The binder covers a strand-rich face of a TrkA-C domain-containing protein from Thermoanaerobacterium, where exposed leucine, valine and isoleucine side chains lie among charged residues and flanking loops. The target sequence, possibly a single domain of the protein, is: MANVDESDDVAKILFEMPVAVGSFVDGKKLKDIEWPHSCLVVGIKRGGKEIIPKGNTKILAGDYIVLLGNEKDVVDIKNNIRKMTEI

The starting design, a 66-residue minibinder, is: QSVTYNNAWGPDDDDPDIVTITFTAPPSEEFYKEMEEIAKIILKLKPNLKLIEIDVEKGIIKFEIV

Nothing here is measured: the structures are predictions, and every judgement about binding is inferred from them. Each mutant carries swaps in the binder and is compared with the current lead, initially the starting design.

## Mutant 1: p.Gly10Ser and p.Leu45Tyr

Loop residue Gly10 grazes target Gly55, while helical Leu45 rests on target Leu14 and Val42. Swapping both leaves predicted binding about the same. Tyr45 adds contact with target Val66 and a hydrogen bond to Glu50, but Ser10 finds no steady partner. Hydrogen bonds lost to the target backbone at His37 and Val42 may offset the gain.

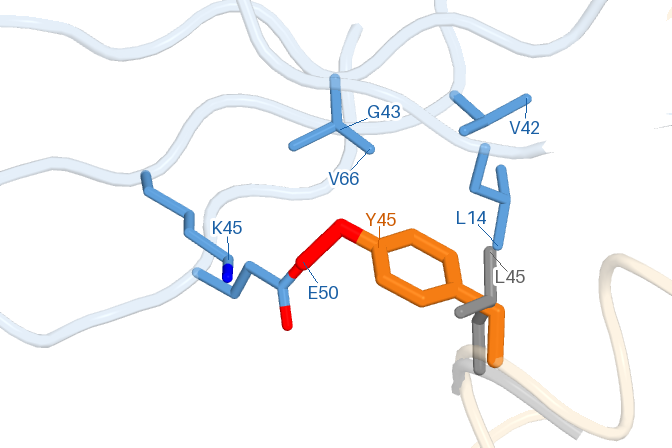
The p.Leu45Tyr swap, with the old side chain gray, the new one orange, and target residues including Leu14, Val42, Glu50 and Val66 blue. Throughout, dashed lines are the polar contacts of just the one model drawn; the text counts only contacts that most of the models share.

## Mutant 2: p.Tyr5Thr and p.Ile41Gln

Loop residue Tyr5 pairs its backbone with target His37 and lies along Ser38, Cys39 and Leu40; helical Ile41 meets target Lys12 and Leu68. This mutant is a far poorer predicted binder and cannot be placed reliably on the target. Lost nonpolar packing is a plausible cause, though either swap could be responsible.

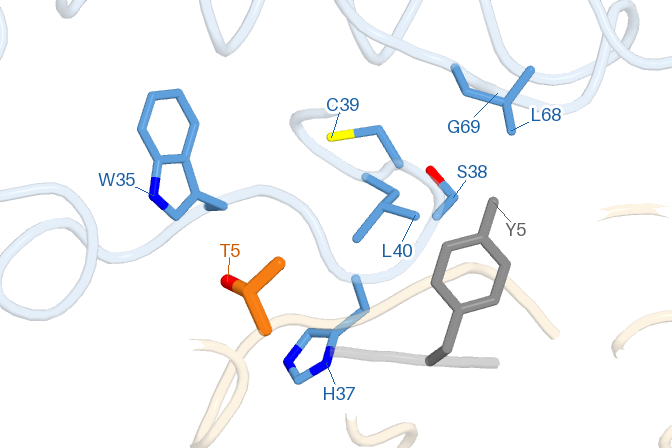
The p.Tyr5Thr swap, overlaid on the earlier pose beside target His37, Ser38, Cys39 and Leu40.

## Mutant 3: p.Leu45Ala

Alanine replaces the helical leucine lying against target Leu14 and Val42. Predicted binding is essentially unchanged. Ala45 only brushes target Leu14 and Glu50, while binder Lys46 now leans on target Val42, suggesting that the leucine is dispensable.

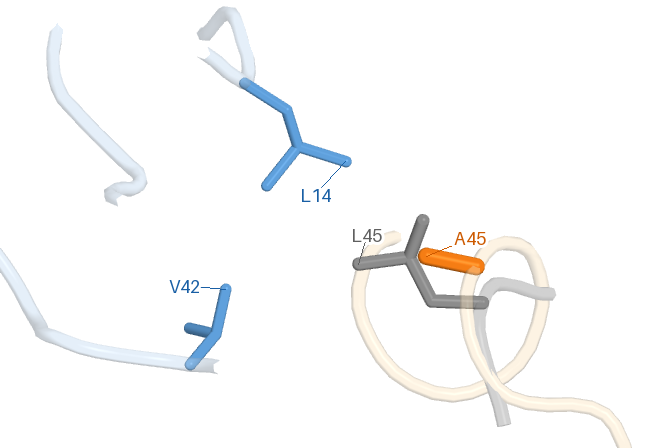
The p.Leu45Ala swap beside target Leu14 and Val42.

## Mutant 4: p.Ile18Glu

Ile18, in the binder's second strand, has no lasting target contact. Glutamate is expected neither to help nor to hurt. Its backbone hydrogen-bonds to target Lys54, and binder Asp13 reaches target Lys54 and Asn56, but these additions apparently count for little.

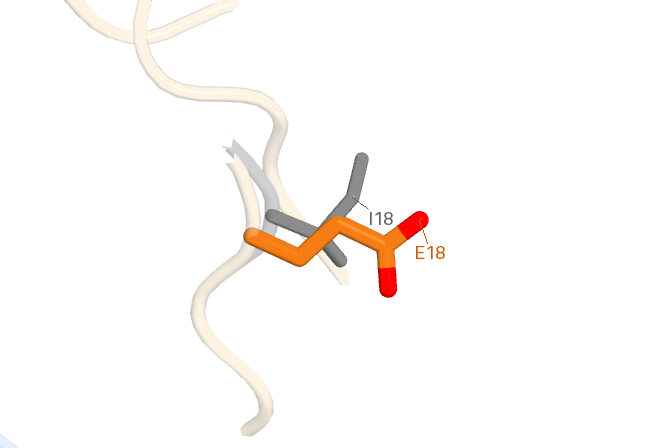
The p.Ile18Glu swap, with no target residue near enough to draw.

## Mutant 5: p.Leu49Gln

Leu49, in the third strand, makes glancing contact with target Ile52. The mutant is predicted to bind more weakly. Gln49 touches that residue just as lightly, so the cause may lie elsewhere: binder Trp9 shifts toward target Leu30, Lys31 and Gly55, losing its hydrogen bond to Val41 and contact with Val42.

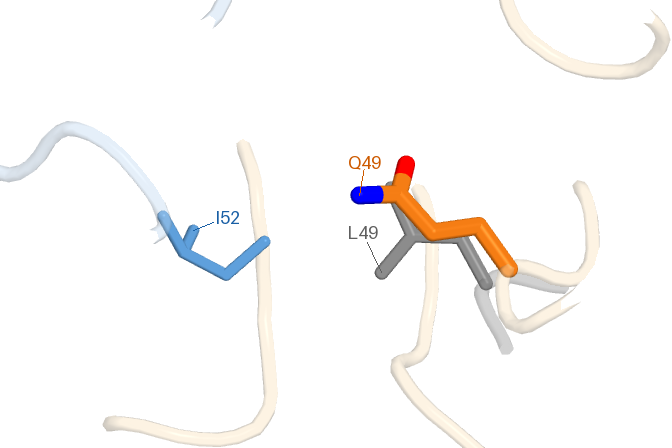
The p.Leu49Gln swap next to target Ile52.

## Mutant 6: p.Ala8Asn and p.Leu45Gly

Ala8, in the first strand, has no steady target partner, and Leu45 covers target Leu14 and Val42. Together the swaps are expected to help, and this mutant becomes the current lead. Neither new residue holds a target contact. Binder Tyr5 adds a hydrogen bond from its backbone to target His37, while binder Trp9 shifts much as in mutant 5. That shift thus accompanies opposite outcomes, and the contacts do not clearly explain the gain.

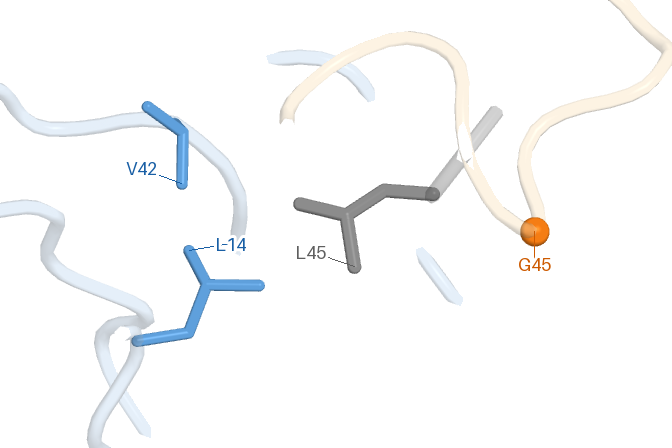
The p.Leu45Gly swap beside target Leu14 and Val42.

## Mutant 7: p.Lys46Phe

Lys46, in the loop after the helix, forms a salt bridge with target Glu50. Phenylalanine is expected to hurt. Its ring spreads over target Val42, Gly43, Glu50 and Ile52, but probably cannot repay the lost charge pairing. Binder Trp9 also loses its hydrogen bond to the backbone of target Pro53.

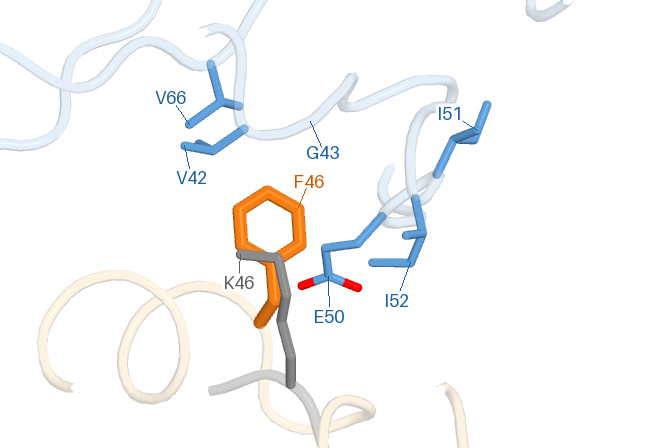
The p.Lys46Phe swap among target Val42, Gly43, Glu50 and Ile52.

## Mutant 8: p.Val19Ala

Val19, in the second strand, skims target Ile52, Pro53 and Lys54. Trimming it gives a poorer predicted binder. Ala19 keeps no steady contact, and binder Trp9 loses its contact with target Lys31 and hydrogen bond to Pro53. Valine, which favors strands, may support this region.

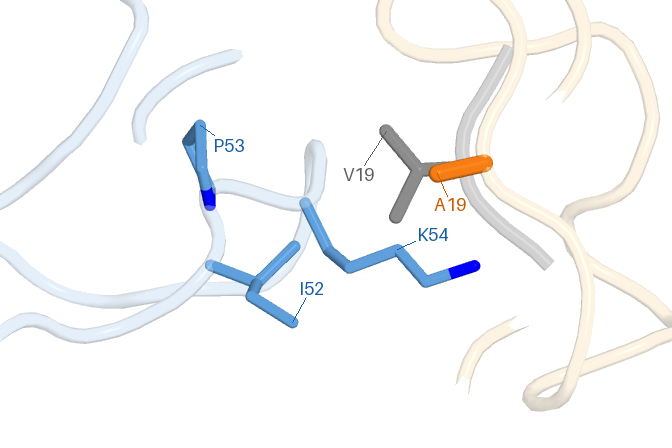
The p.Val19Ala swap near target Ile52, Pro53 and Lys54.

## Mutant 9: p.Asn7Trp and p.Asn48Ile

Asn7, in the first strand, sits against target Trp35 and Leu40 and hydrogen-bonds to the backbone of Cys39 and Val41. Loop residue Asn48 grazes target Ile52. The mutant is predicted to bind far more weakly, and no dependable bound arrangement emerges. Tryptophan may be too bulky here, although its effect is not isolated.

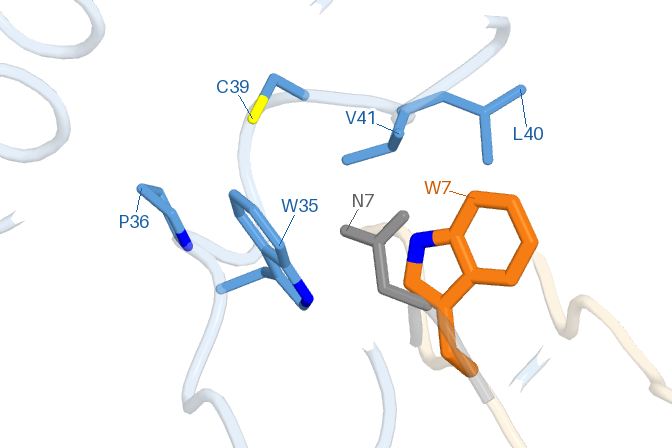
The p.Asn7Trp swap with target Trp35, Cys39, Leu40 and Val41.

## Mutant 10: p.Thr4Glu

Thr4, in the N-terminal loop, rests on target His37. Glutamate makes no appreciable difference to predicted binding. It keeps that contact and adds a hydrogen bond to the histidine, while binder Tyr5 loses one, perhaps an even trade.

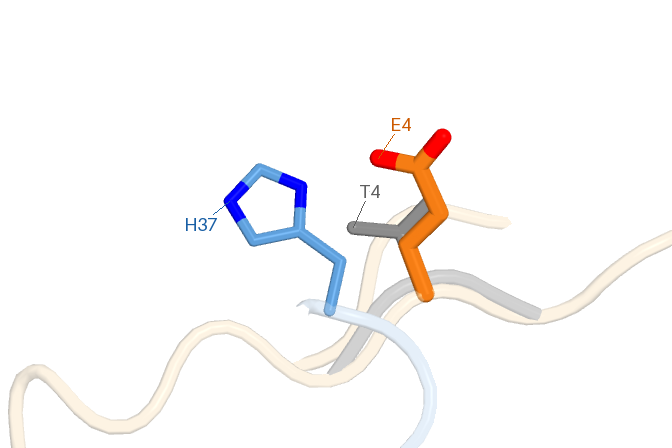
The p.Thr4Glu swap beside target His37.

## Mutant 11: p.Trp9Leu and p.Ile21Val

Trp9, in the first strand, touches target Leu30, Lys31, Val41, Lys54 and Gly55 and hydrogen-bonds to the Pro53 backbone. Ile21, in the second, meets target Leu40. Shrinking both is expected to hurt. Val21 keeps its partner, whereas Leu9 reaches only target Pro53 and Lys54 and lacks a side-chain hydrogen-bond donor, making it the likelier cause.

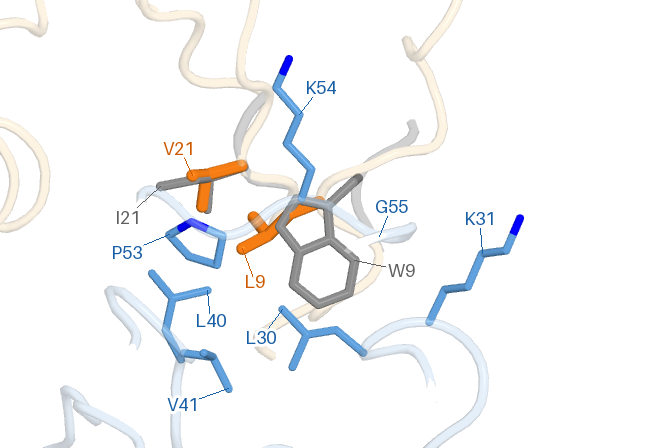
The p.Trp9Leu and p.Ile21Val swaps with target Leu30, Leu40, Pro53 and Lys54.

## Mutant 12: p.Trp9Tyr and p.Glu34Tyr

Trp9 lies between target Leu30 and the Pro53 loop, and helical Glu34 forms a salt bridge with target Lys12. With tyrosine at both positions, the design is predicted to bind more weakly. Tyr9 retains much of the packing and hydrogen-bonds to the backbone of target Val41; Tyr34 touches target Lys12 without pairing charges. The smaller ring at position 9, the lost salt bridge, or both may matter.

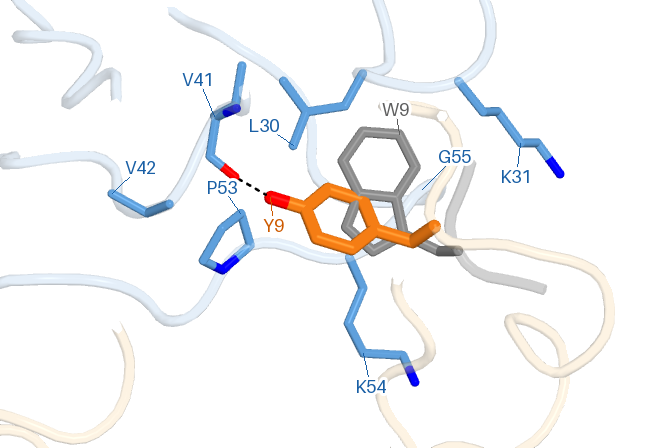
The p.Trp9Tyr swap among target Leu30, Val41, Pro53, Lys54 and Gly55.

## Mutant 13: p.Glu37Asp and p.Ile38Tyr

Helical neighbors Glu37 and Ile38 both touch target Lys12, and Ile38 also meets target Leu68. The result is a much poorer predicted binder whose position on the target is uncertain. Tyrosine may crowd the interface, and aspartate may destabilize the helix.

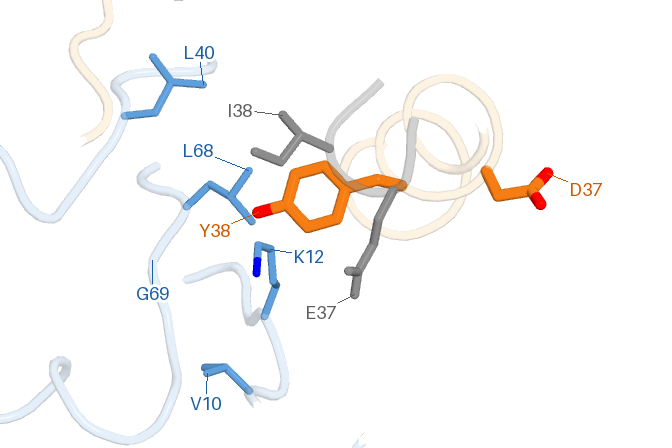
The p.Glu37Asp and p.Ile38Tyr swaps, overlaid on the earlier pose near target Lys12, Leu40 and Leu68.

## Mutant 14: p.Ile41Val and p.Leu49Arg

In the current lead, helical Ile41 contacts target Lys12, Leu14 and Leu68, and strand residue Leu49 rests on target Ile52. These swaps are expected to hurt badly. Val41 keeps the same partners, while Arg49 trades target Ile52 for a salt bridge with Glu50. Binder Trp9 also loses its hydrogen bond to target Pro53. Together with mutant 5, this suggests that position 49 prefers a nonpolar side chain, though Val41 may contribute.

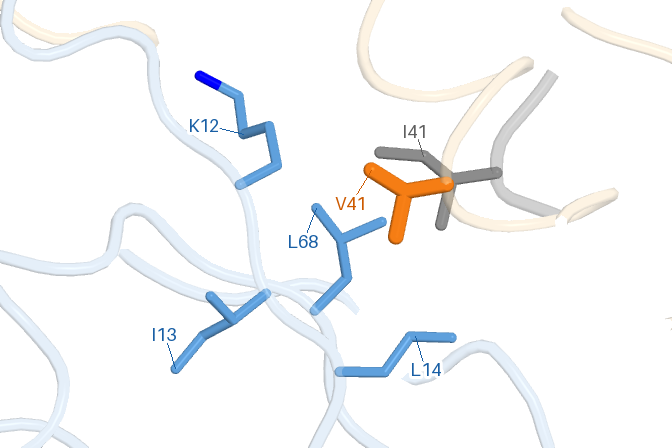
The p.Ile41Val swap against target Lys12, Leu14 and Leu68.

## Mutant 15: p.Asn7Ala

Alanine replaces the strand asparagine that touches target Trp35 and Leu40 and hydrogen-bonds to the backbone of Cys39 and Val41. The mutant is predicted to bind far more tightly and becomes the current lead. Ala7 scarcely reaches the target, but the preceding loop rearranges. The backbones of binder Val3 and Tyr5 now hydrogen-bond to target Ser38, Tyr5 releases target His37, and binder Ser2 hydrogen-bonds to target Lys72. A small side chain probably lets this segment settle better, consistent with the tryptophan in mutant 9.

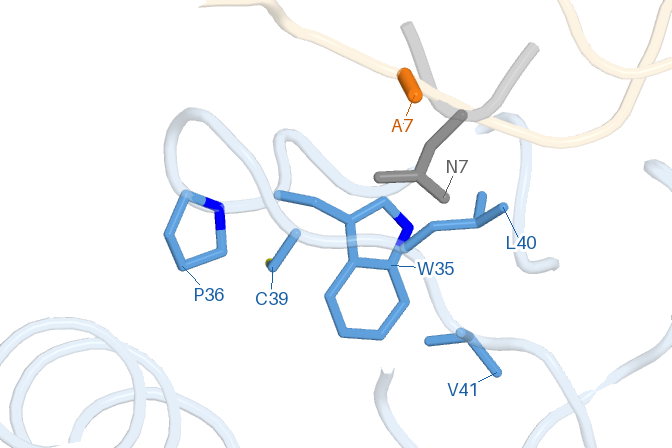
The p.Asn7Ala swap with target Trp35, Cys39, Leu40 and Val41.

## Mutant 16: p.Gly45Tyr and p.Lys46His

Gly45, at the helix end, lacks a steady partner. Lys46 pairs with target Glu50, touches Ile52 and hydrogen-bonds to the Val42 backbone. The double swap gives a better predicted binder and is kept. Tyr45 lies on target Leu14 and Val66 and hydrogen-bonds to Glu50, while His46 preserves the interactions with target Val42 and Ile52. Tyrosine may compensate for the lost salt bridge, but it brought no net gain in mutant 1, so neither swap can be credited alone.

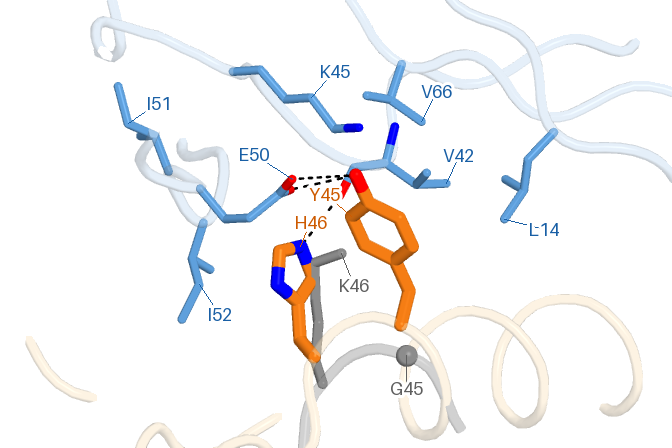
The p.Gly45Tyr and p.Lys46His swaps with target Leu14, Val42, Glu50, Ile52 and Val66.

## The final design and what the target favors

Mutant 16 is the best design overall and is predicted to bind far more tightly than the start. It carries p.Asn7Ala, p.Ala8Asn, p.Leu45Tyr and p.Lys46His: QSVTYNANWGPDDDDPDIVTITFTAPPSEEFYKEMEEIAKIILKYHPNLKLIEIDVEKGIIKFEIV

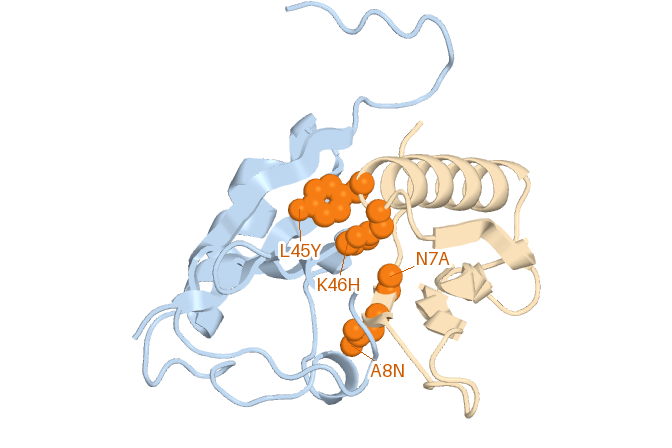
The final complex, with the target pale blue, the binder pale orange, and side chains that differ from the start as orange spheres.

The predictions favor a small residue at binder position 7, with the preceding backbone paired to target Ser38. Beside it, binder Asn8 ends up hydrogen-bonding to target Leu30, Ile33 and Trp35, and tryptophan appears preferable at position 9, against target Pro53 and Lys54. Aliphatic side chains at binder positions 21, 38, 41, 42, 49 and 65 cover target Leu14, Leu40, Val42, Ile52 and Leu68, with valine favored over alanine at binder position 19. At the edges, binder Glu34 pairs with target Lys12, and binder Tyr45 with His46 offers hydrogen bonds to target Glu50 and Val42, although position 45 tolerates varied sizes.

The predictions disfavor polar residues at binder position 49 and a phenylalanine at 46 that removes the polar partner of target Glu50. Less certainly, since the evidence comes from paired swaps, they argue against bulky rings at 7 or 38, smaller side chains at 5 or 9, and a polar residue at 41.